# Design review: a nanobody against Marinifilaceae 8-oxo-dGTP diphosphatase

Target sequence: MKPIQVSAAIIRKGDFILVAQRNHHDDLGLKWEFPGGKIEANETDEECMVRELHEEFGIQSKVTGFLGESTHNYGSKIVCLKAFFVEHVSGEFQKRVHQNIKWVHVNELKDMDWAPADIKLVDLLLEYLQSSN

Starting nanobody, numbered sequentially along its chain: DVQLVESGGGLVQAGGSLRLSCAASGFTFSSYNMYWGRQAPGKGREWVSDIIRDGGTTYYASSVKGRFTISRDNAKNTLYLQMNNLKPEDTALYYCVKADSLGKVRDDVWGQGTQVTVSS

Here is the predicted structure of the unmutated complex.
């Protein structure tokens, strides 16, 4: 089974990271995730990332870098989350698909109830932030 | 192929009741969360109510809470929506939906819908 390619956004404001809570009717409902979605044919990874943030939040954004990836096997699907650093360019965040959104201090990221595929991304992000200090 | 066939819609006077049913096939019904969505004339689709795969947990939009009751019968592969005290603003095409959003990949399947019309 070939992994489905999925974008995930790391949006920073100082020491705070934007995290999103899955809707209660979604699989893994109410767990927390980095926002994103499926990378479609006929778009680049970066185009997908910008498109998904517009669809989910109504914001304009740009990709500024790549953090890494996490492949996770849910049984019925295998997904590869590609995590990108993202700059919020304009627009007010609107909750269009998530139960909640939250700016979480980097020191508190491990305390969140993460969706399984996002756990490795949290570890990668914390390693990145430590090596950058 | 996944099939979702809604029934039980119709014309009803305000204050009346209807019970919608959704017959599901082509997948393991008991393994999926299910929900009802609706689309009023000239408006986008909106979520109405959902029920978790085990049947024990339900959620409702504020506009229908206390009036609508979602249920499922996993043995019969059937989803239900009991609608009481109907209002004209409940007029819409009602859809049965198989939820599927693992891994940020939205693969929800929508039925064709059943029309509910509430006259004042």

The structures and effects described here are computed predictions, plausible but not verified by measurement.

## Round 1: N33H and D100S

The variant assessed here carries N33H and D100S, and its predicted binding is weaker than that of the starting design. In the starting binder, Asn33 of CDR1 grazes target His25, Asp26 and Asp27, while Asp100 of CDR3 forms a salt bridge with target Lys77 and lies close to the like-charged target Asp27.

The variant cannot be placed reliably on the target. Losing the salt bridge may cost more than easing the repulsion gains, but the histidine could also be responsible. The starting design remains the current lead.

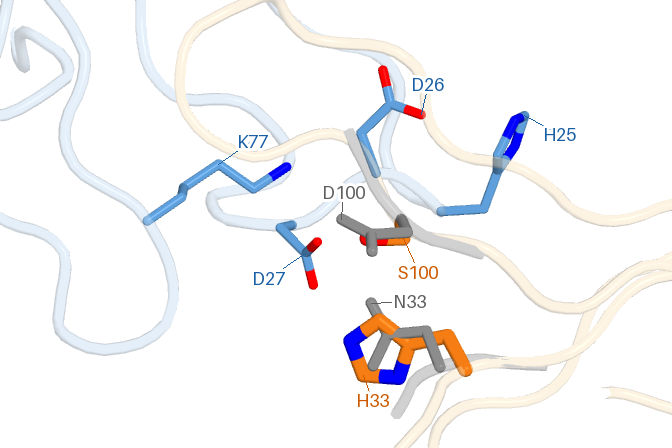
N33H and D100S, with old side chains in gray, new ones in orange, and target His25, Asp26, Asp27 and Lys77 in blue. Only one of the repeated predictions is pictured each time, with dashes for its possible hydrogen bonds; a bond that most other predictions lack is treated as absent in the text.

## Round 2: G103P and R106Y

Think of G103P with R106Y as a large downgrade to predicted binding. Both are in CDR3, where binder Gly103 lightly contacts target Val6, Tyr74, Val79 and Leu81, and binder Arg106 forms a salt bridge with target Asp26.

No dependable complex emerges. Proline adds bulk and restricts the backbone, so it may distort the loop, although this pair cannot separate the two effects. The current lead is unchanged.

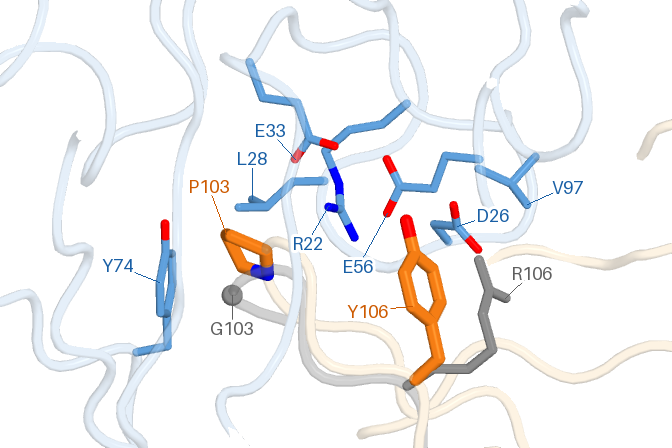
G103P and R106Y, with target residues including Arg22, Asp26, Leu28 and Tyr74.

## Round 3: I52T and T57K

On a quick pass, I52T with T57K seems about neutral for predicted binding. In CDR2, binder Ile52 only brushes target His24, and Thr52 makes no lasting contact. Position 57 does not engage the target as either threonine or lysine, so there is apparently little to gain or lose. The pair is not adopted.

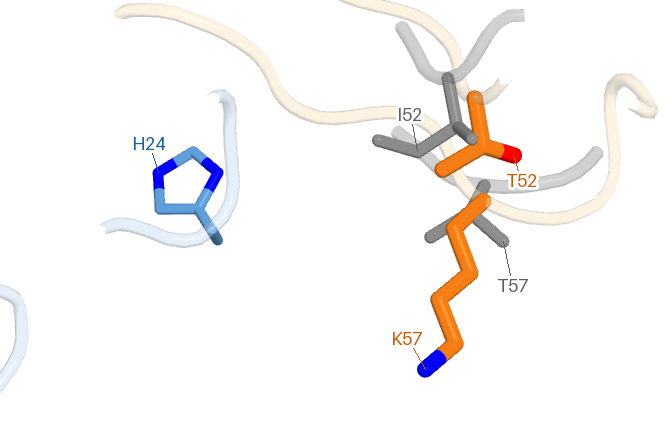
I52T and T57K, shown with target His24.

## Round 4: Y32A and D54E

Seemingly, the variant with Y32A and D54E has higher predicted affinity than the current lead. Binder position 32 in CDR1 loses an aromatic ring, and position 54 in CDR2 keeps its charge on a longer side chain. Neither holds a target contact before or after, so the contacts do not explain the gain. Both mutations are carried forward.

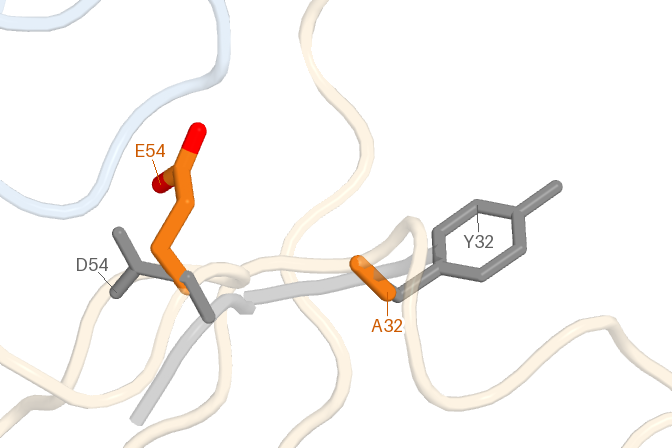
Y32A and D54E, with no target residue near enough to be drawn.

## Round 5: R106Y

R106Y, when placed alone in the current lead, favorably shifts modelled binding. The salt bridge from binder Arg106 to target Asp26 gives way to a tyrosine that both hydrogen-bonds to that aspartate and rests against it. Target Lys77 gains a backbone hydrogen bond with binder Asp100 and packing from binder Val105, while binder Lys104 loses contact with target Leu81.

The loop may sit better with a neutral, polar ring here than with a flexible cation. The result also points to the proline as the likely problem in round 2. R106Y joins the current lead.

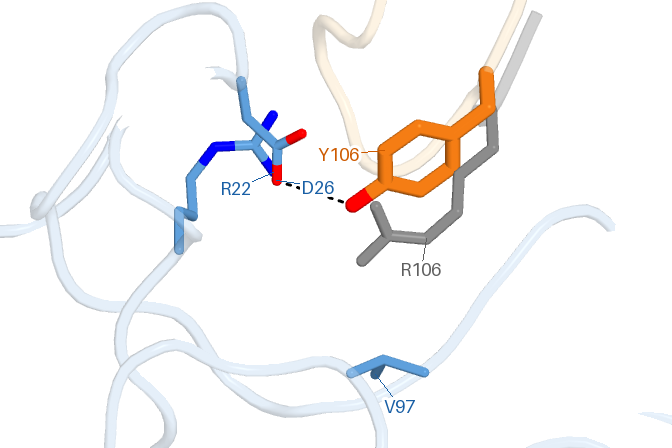
R106Y, shown with target Arg22, Asp26 and Val97.

## Round 6: Y35T

All told, the Y35T variant is predicted to bind far more weakly. Binder Tyr35 in CDR1 lies against target His25, and with threonine there the binder has no convincing placement. A short, branched side chain probably cannot replace the broad surface that the ring offers the histidine. Tyr35 stays.

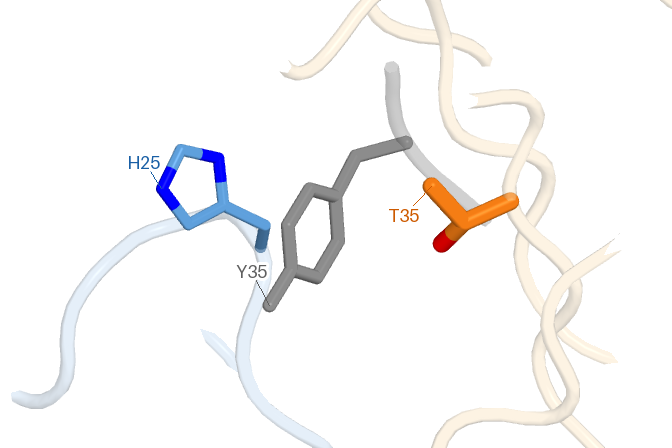
Y35T, shown with target His25.

## Round 7: G103M

Here the G103M variant is assessed, and its computed binding is much weaker than that of the current lead. Binder Gly103 skims target Val6, Tyr74, Val79 and Leu81, a hydrophobic group that might seem to suit methionine. Yet the variant yields no trustworthy bound structure.

Together with the proline result, this suggests that the position needs glycine's small size or backbone freedom. Gly103 is retained.

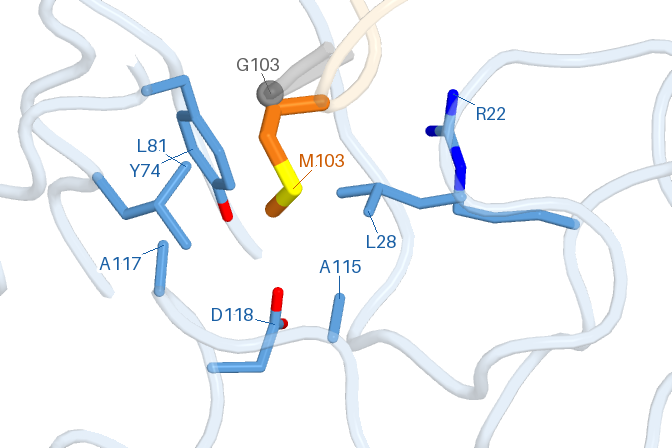
G103M, with target residues including Leu28, Tyr74, Leu81 and Asp118.

## Round 8: I52T and R53S

Think of I52T with R53S as an upgrade to predicted binding. Neither CDR2 position keeps a steady contact with the target before or after the change, but binder Asn33 gains a hydrogen bond to target Asp27.

Smaller polar side chains may let the neighboring CDR1 settle differently. I52T was part of a neutral pair in round 3, which hints at a role for R53S, but neither is tested alone. Both enter the current lead.

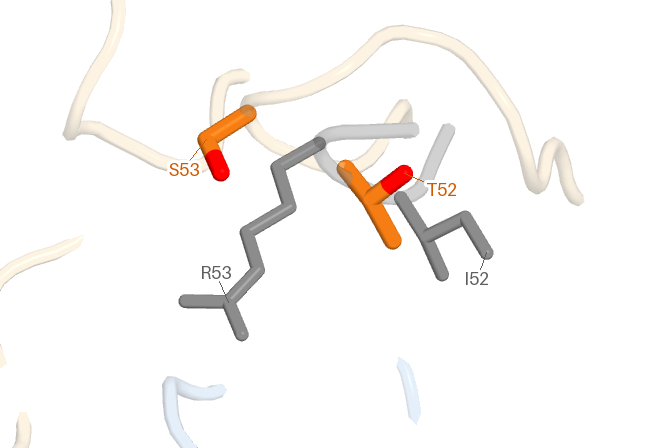
I52T and R53S, with no target residue close enough to appear.

## Round 9: D50T and A99S

At a glance, D50T with A99S seems to hurt predicted binding badly. Binder Asp50 in CDR2 hydrogen-bonds to target His24 and sits against both His24 and His25. Binder Ala99 in CDR3 makes only glancing contact with target His25 and Asp27.

The variant's position on the target is uncertain. Threonine may fail to replace the carboxylate as a partner for the histidine, though a cost from Ser99 cannot be excluded. Both mutations are dropped.

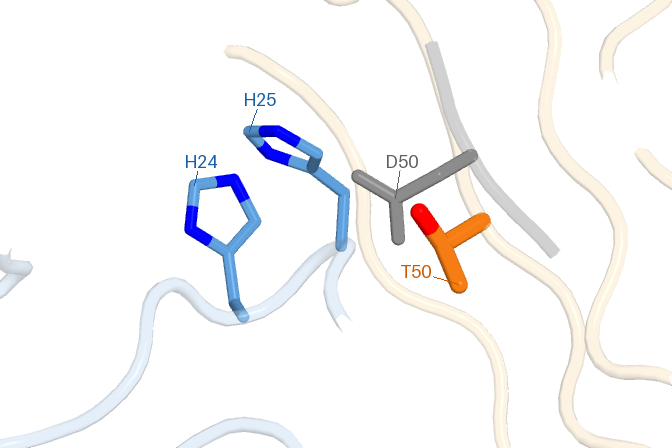
D50T, shown with target His24 and His25.

## Round 10: N33S and S101D

With N33S and S101D, expected affinity appears far lower than that of the current lead. Binder Asn33 hydrogen-bonds to target Asp27. Binder Ser101 in CDR3 hydrogen-bonds through its backbone and side chain to target Arg22 and Asp27, and touches target Asp26.

No reliable complex is found. Asp101 would bring negative charge beside two target aspartates, and Ser33 may be too short to keep asparagine's bond. Either could matter, and neither is kept.

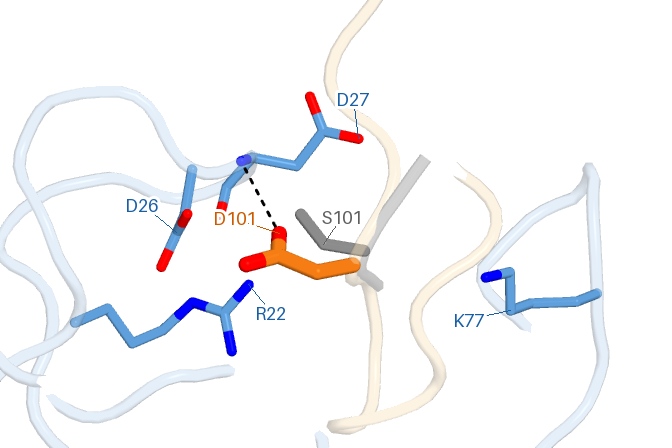
S101D, shown with target Arg22, Asp26, Asp27 and Lys77.

## Round 11: A99I and V105I

A99I and V105I, when placed in the current lead, shift modelled binding sharply for the worse. Binder Ile99 presses against target His25 and Asp26, where alanine made little contact. Binder Ile105 keeps valine's contact with target Ile4 and reaches target Val6 and Lys38, but gives up the packing and backbone hydrogen bond with target Lys77.

Binder Ser101 gains a hydrogen bond to target Asp26, and binder Leu102 meets target Lys77. However, binder Asn33 loses its bond to target Asp27, and binder Tyr35 and Asp50 lose their packing against target His25 and His24, respectively. Extra bulk in CDR3 may displace the other loops. The pair is set aside.

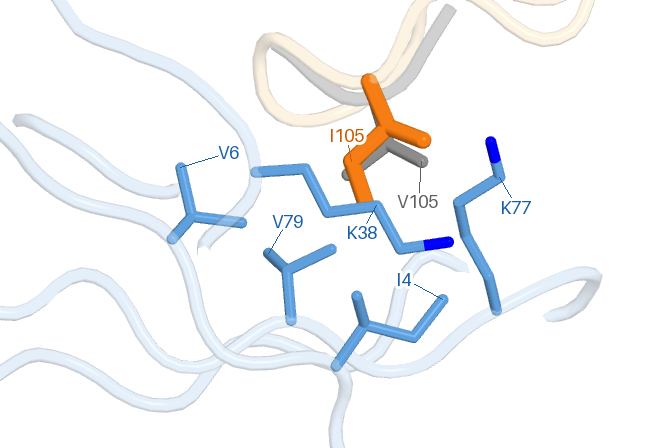
V105I, shown with target Ile4, Val6, Lys38, Lys77 and Val79.

## Round 12: A99K and Y106K

All told, the variant with A99K and Y106K is expected to bind much more weakly. Binder Lys99 lies along target His25, Asp26 and Asp27 and hydrogen-bonds to the His25 backbone. Binder Lys106 keeps none of the tyrosine's hold on target Asp26.

Binder Ser101 adds a hydrogen bond to target Asp27, and binder Lys104 regains target Leu81. Against that, binder Tyr35 parts from target His25, and binder Asp50 loses its bond and packing with target His24. A large residue at 99 again coincides with disrupted histidine contacts, although Y106K may share the blame. Neither is adopted.

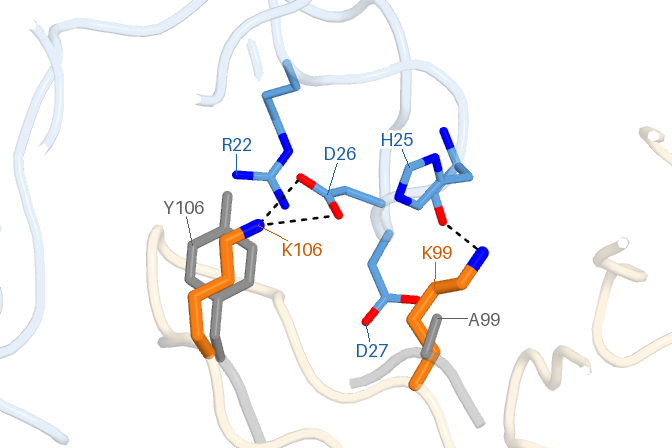
A99K and Y106K, shown with target Arg22, His25, Asp26 and Asp27.

## Round 13: D100Y and L102E

The variant under review combines D100Y and L102E, and its predicted binding is far weaker than that of the current lead. Binder Asp100 holds target Lys77 through a salt bridge and a backbone hydrogen bond, while binder Leu102 nestles against target Asp27, Leu28 and Tyr74.

The variant has no well-defined binding mode. Tyrosine cannot form the salt bridge, and glutamate would put a charge on a partly hydrophobic patch beside an aspartate. Both are plausible costs, and the current lead stands.

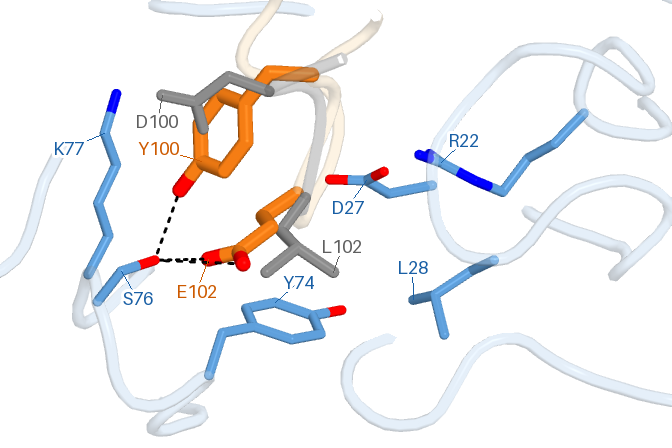
D100Y and L102E, with target residues including Asp27, Leu28, Tyr74 and Lys77.

## Round 14: K104E

Think of K104E as a severe downgrade to computed binding. Binder Lys104 in CDR3 runs alongside target Val6, Glu33 and Gly36, forms salt bridges with target Glu33 and Asp118, and hydrogen-bonds to the backbone of target Phe34.

With the charge reversed, the binder cannot be positioned with confidence. This acidic site probably needs a positive hydrogen-bond donor and repels glutamate. Lys104 stays.

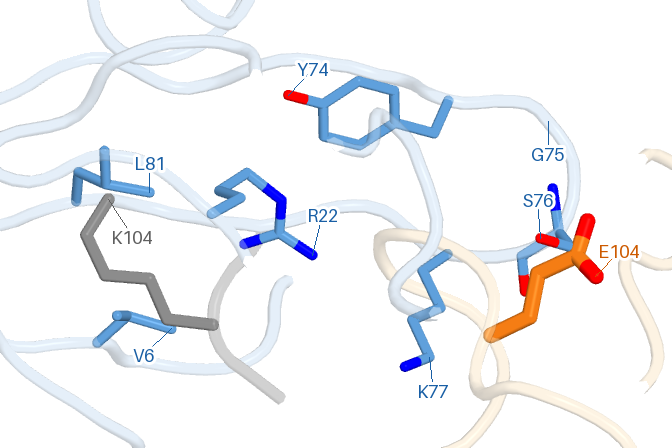
The K104E variant laid onto the earlier design's pose, with target residues including Val6, Arg22, Tyr74, Lys77 and Leu81.

## Round 15: D100E and K104S

In brief, D100E with K104S seems to hurt predicted binding greatly. No credible complex is available to inspect. Binder Glu100 preserves the charge that pairs with target Lys77 but extends its reach, while binder Ser104 has neither the length nor the charge to bridge to target Glu33 and Asp118.

Given round 14, losing the lysine is the likelier cause, though this pair does not isolate it. Both mutations are discarded.

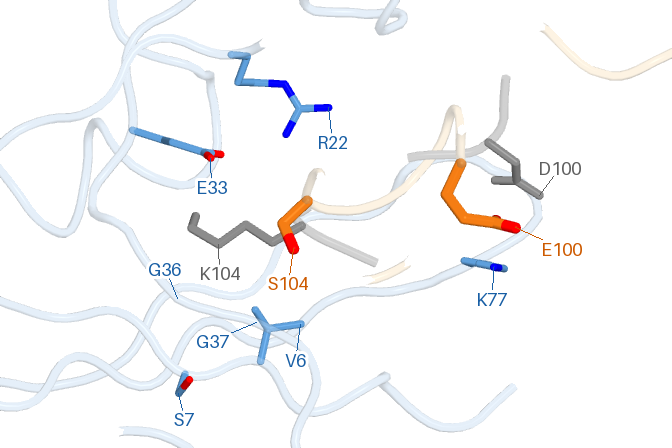
D100E and K104S, with target residues including Val6, Glu33, Gly36 and Lys77.

## Round 16: S101R

Seemingly, the S101R variant's modelled affinity is far below that of the current lead. Binder Arg101 keeps the backbone hydrogen bonds to target Arg22 and Asp27 and adds a salt bridge with target Asp26, but serine's side-chain hydrogen bonds disappear.

Binder Leu102 gains packing and a backbone bond with target Lys77. Meanwhile, binder Asn33 loses its bond to target Asp27, and binder Tyr35 and Asp50 no longer pack against target His25 and His24, respectively. Arginine appears too long for this polar site despite its complementary charge, and it is not kept.

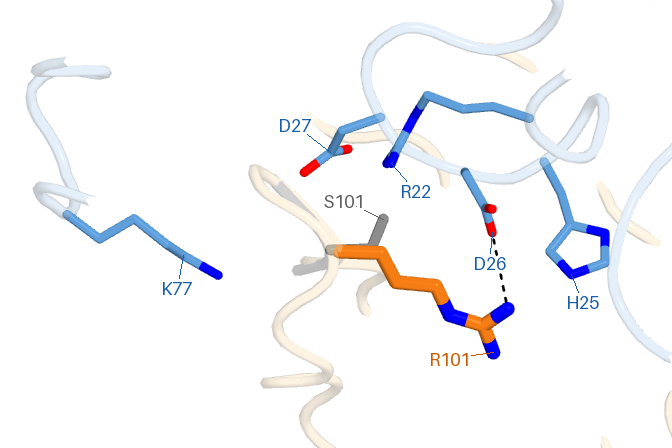
S101R, shown with target Arg22, His25, Asp26, Asp27 and Lys77.

## Round 17: F29V and S101N

F29V and S101N, when placed in the current lead, favorably shift predicted binding. Binder position 29 in CDR1 has no persistent target contact with either side chain. Binder Asn101 preserves serine's hydrogen bonds to target Arg22 and Asp27, adds one to target Asp26, and extends its packing to Asp27.

Binder Asn33 switches its bond from target Asp27 to the Asp26 backbone. Binder Ala99 now touches target Asp26 and binder Leu102 gains a backbone bond to target Asp27, while binder Asp50 loses its packing against target His24. A compact, neutral amide plausibly suits this network, though F29V may contribute. Both are carried forward.

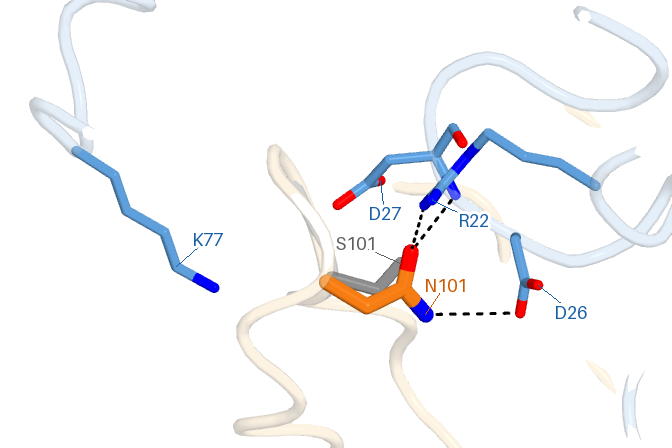
S101N, shown with target Arg22, Asp26, Asp27 and Lys77.

## The design with F29V, Y32A, I52T, R53S, D54E, S101N and R106Y

The round 17 variant is the best overall, with predicted binding far stronger than that of the starting design.

Final sequence: DVQLVESGGGLVQAGGSLRLSCAASGFTVSSANMYWGRQAPGKGREWVSDITSEGGTTYYASSVKGRFTISRDNAKNTLYLQMNNLKPEDTALYYCVKADNLGKVYDDVWGQGTQVTVSS

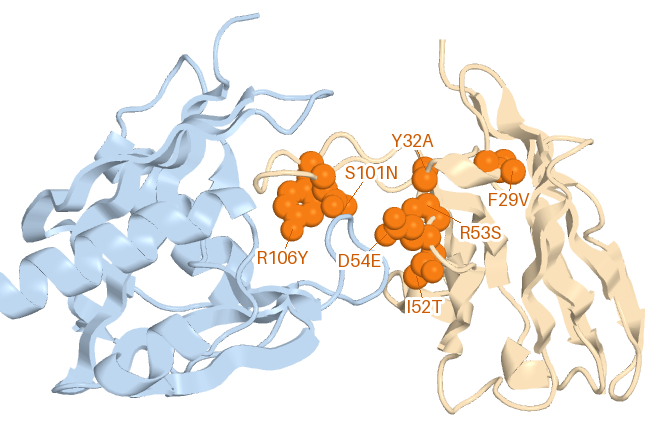
The whole final complex, with the target in pale blue, the binder in pale orange and side chains that differ from the start as orange spheres.

## What this target wants from a binder

The predictions favor an interface carried mainly by CDR3. Binder Lys104 supplies a long, positive side chain for target Glu33 and Asp118, with glycine preferred beside it at 103. Binder Leu102 offers hydrophobic surface to target Leu28 and Tyr74, as binder Val105 does to target Ile4. Binder Asp100 and Asp107 pair with target Lys77.

Against target Arg22, Asp26 and Asp27, the predictions favor a small, neutral hydrogen-bonding residue at binder position 101, asparagine in the best design, supported by binder Asn33. Tyrosine is preferred to arginine at 106, although its contact with target Asp26 is not evident in the final complex. Target His24 and His25 are held by the binder's aromatic Tyr35, Trp47 and Tyr59 and its hydrogen-bonding Asp50. Of these, only Tyr35 is tested alone.

The clearest things to avoid, each predicted from a single mutation, are a negative charge at binder position 104, bulk at 103, arginine at 101 and loss of the ring at 35. Paired mutations also caution against large residues at 99, acids at 101 or 102, and replacing Asp50 or Asp100. New CDR3 contacts, even salt bridges, do not pay off in these predictions when binder Tyr35 loses its hold on target His25.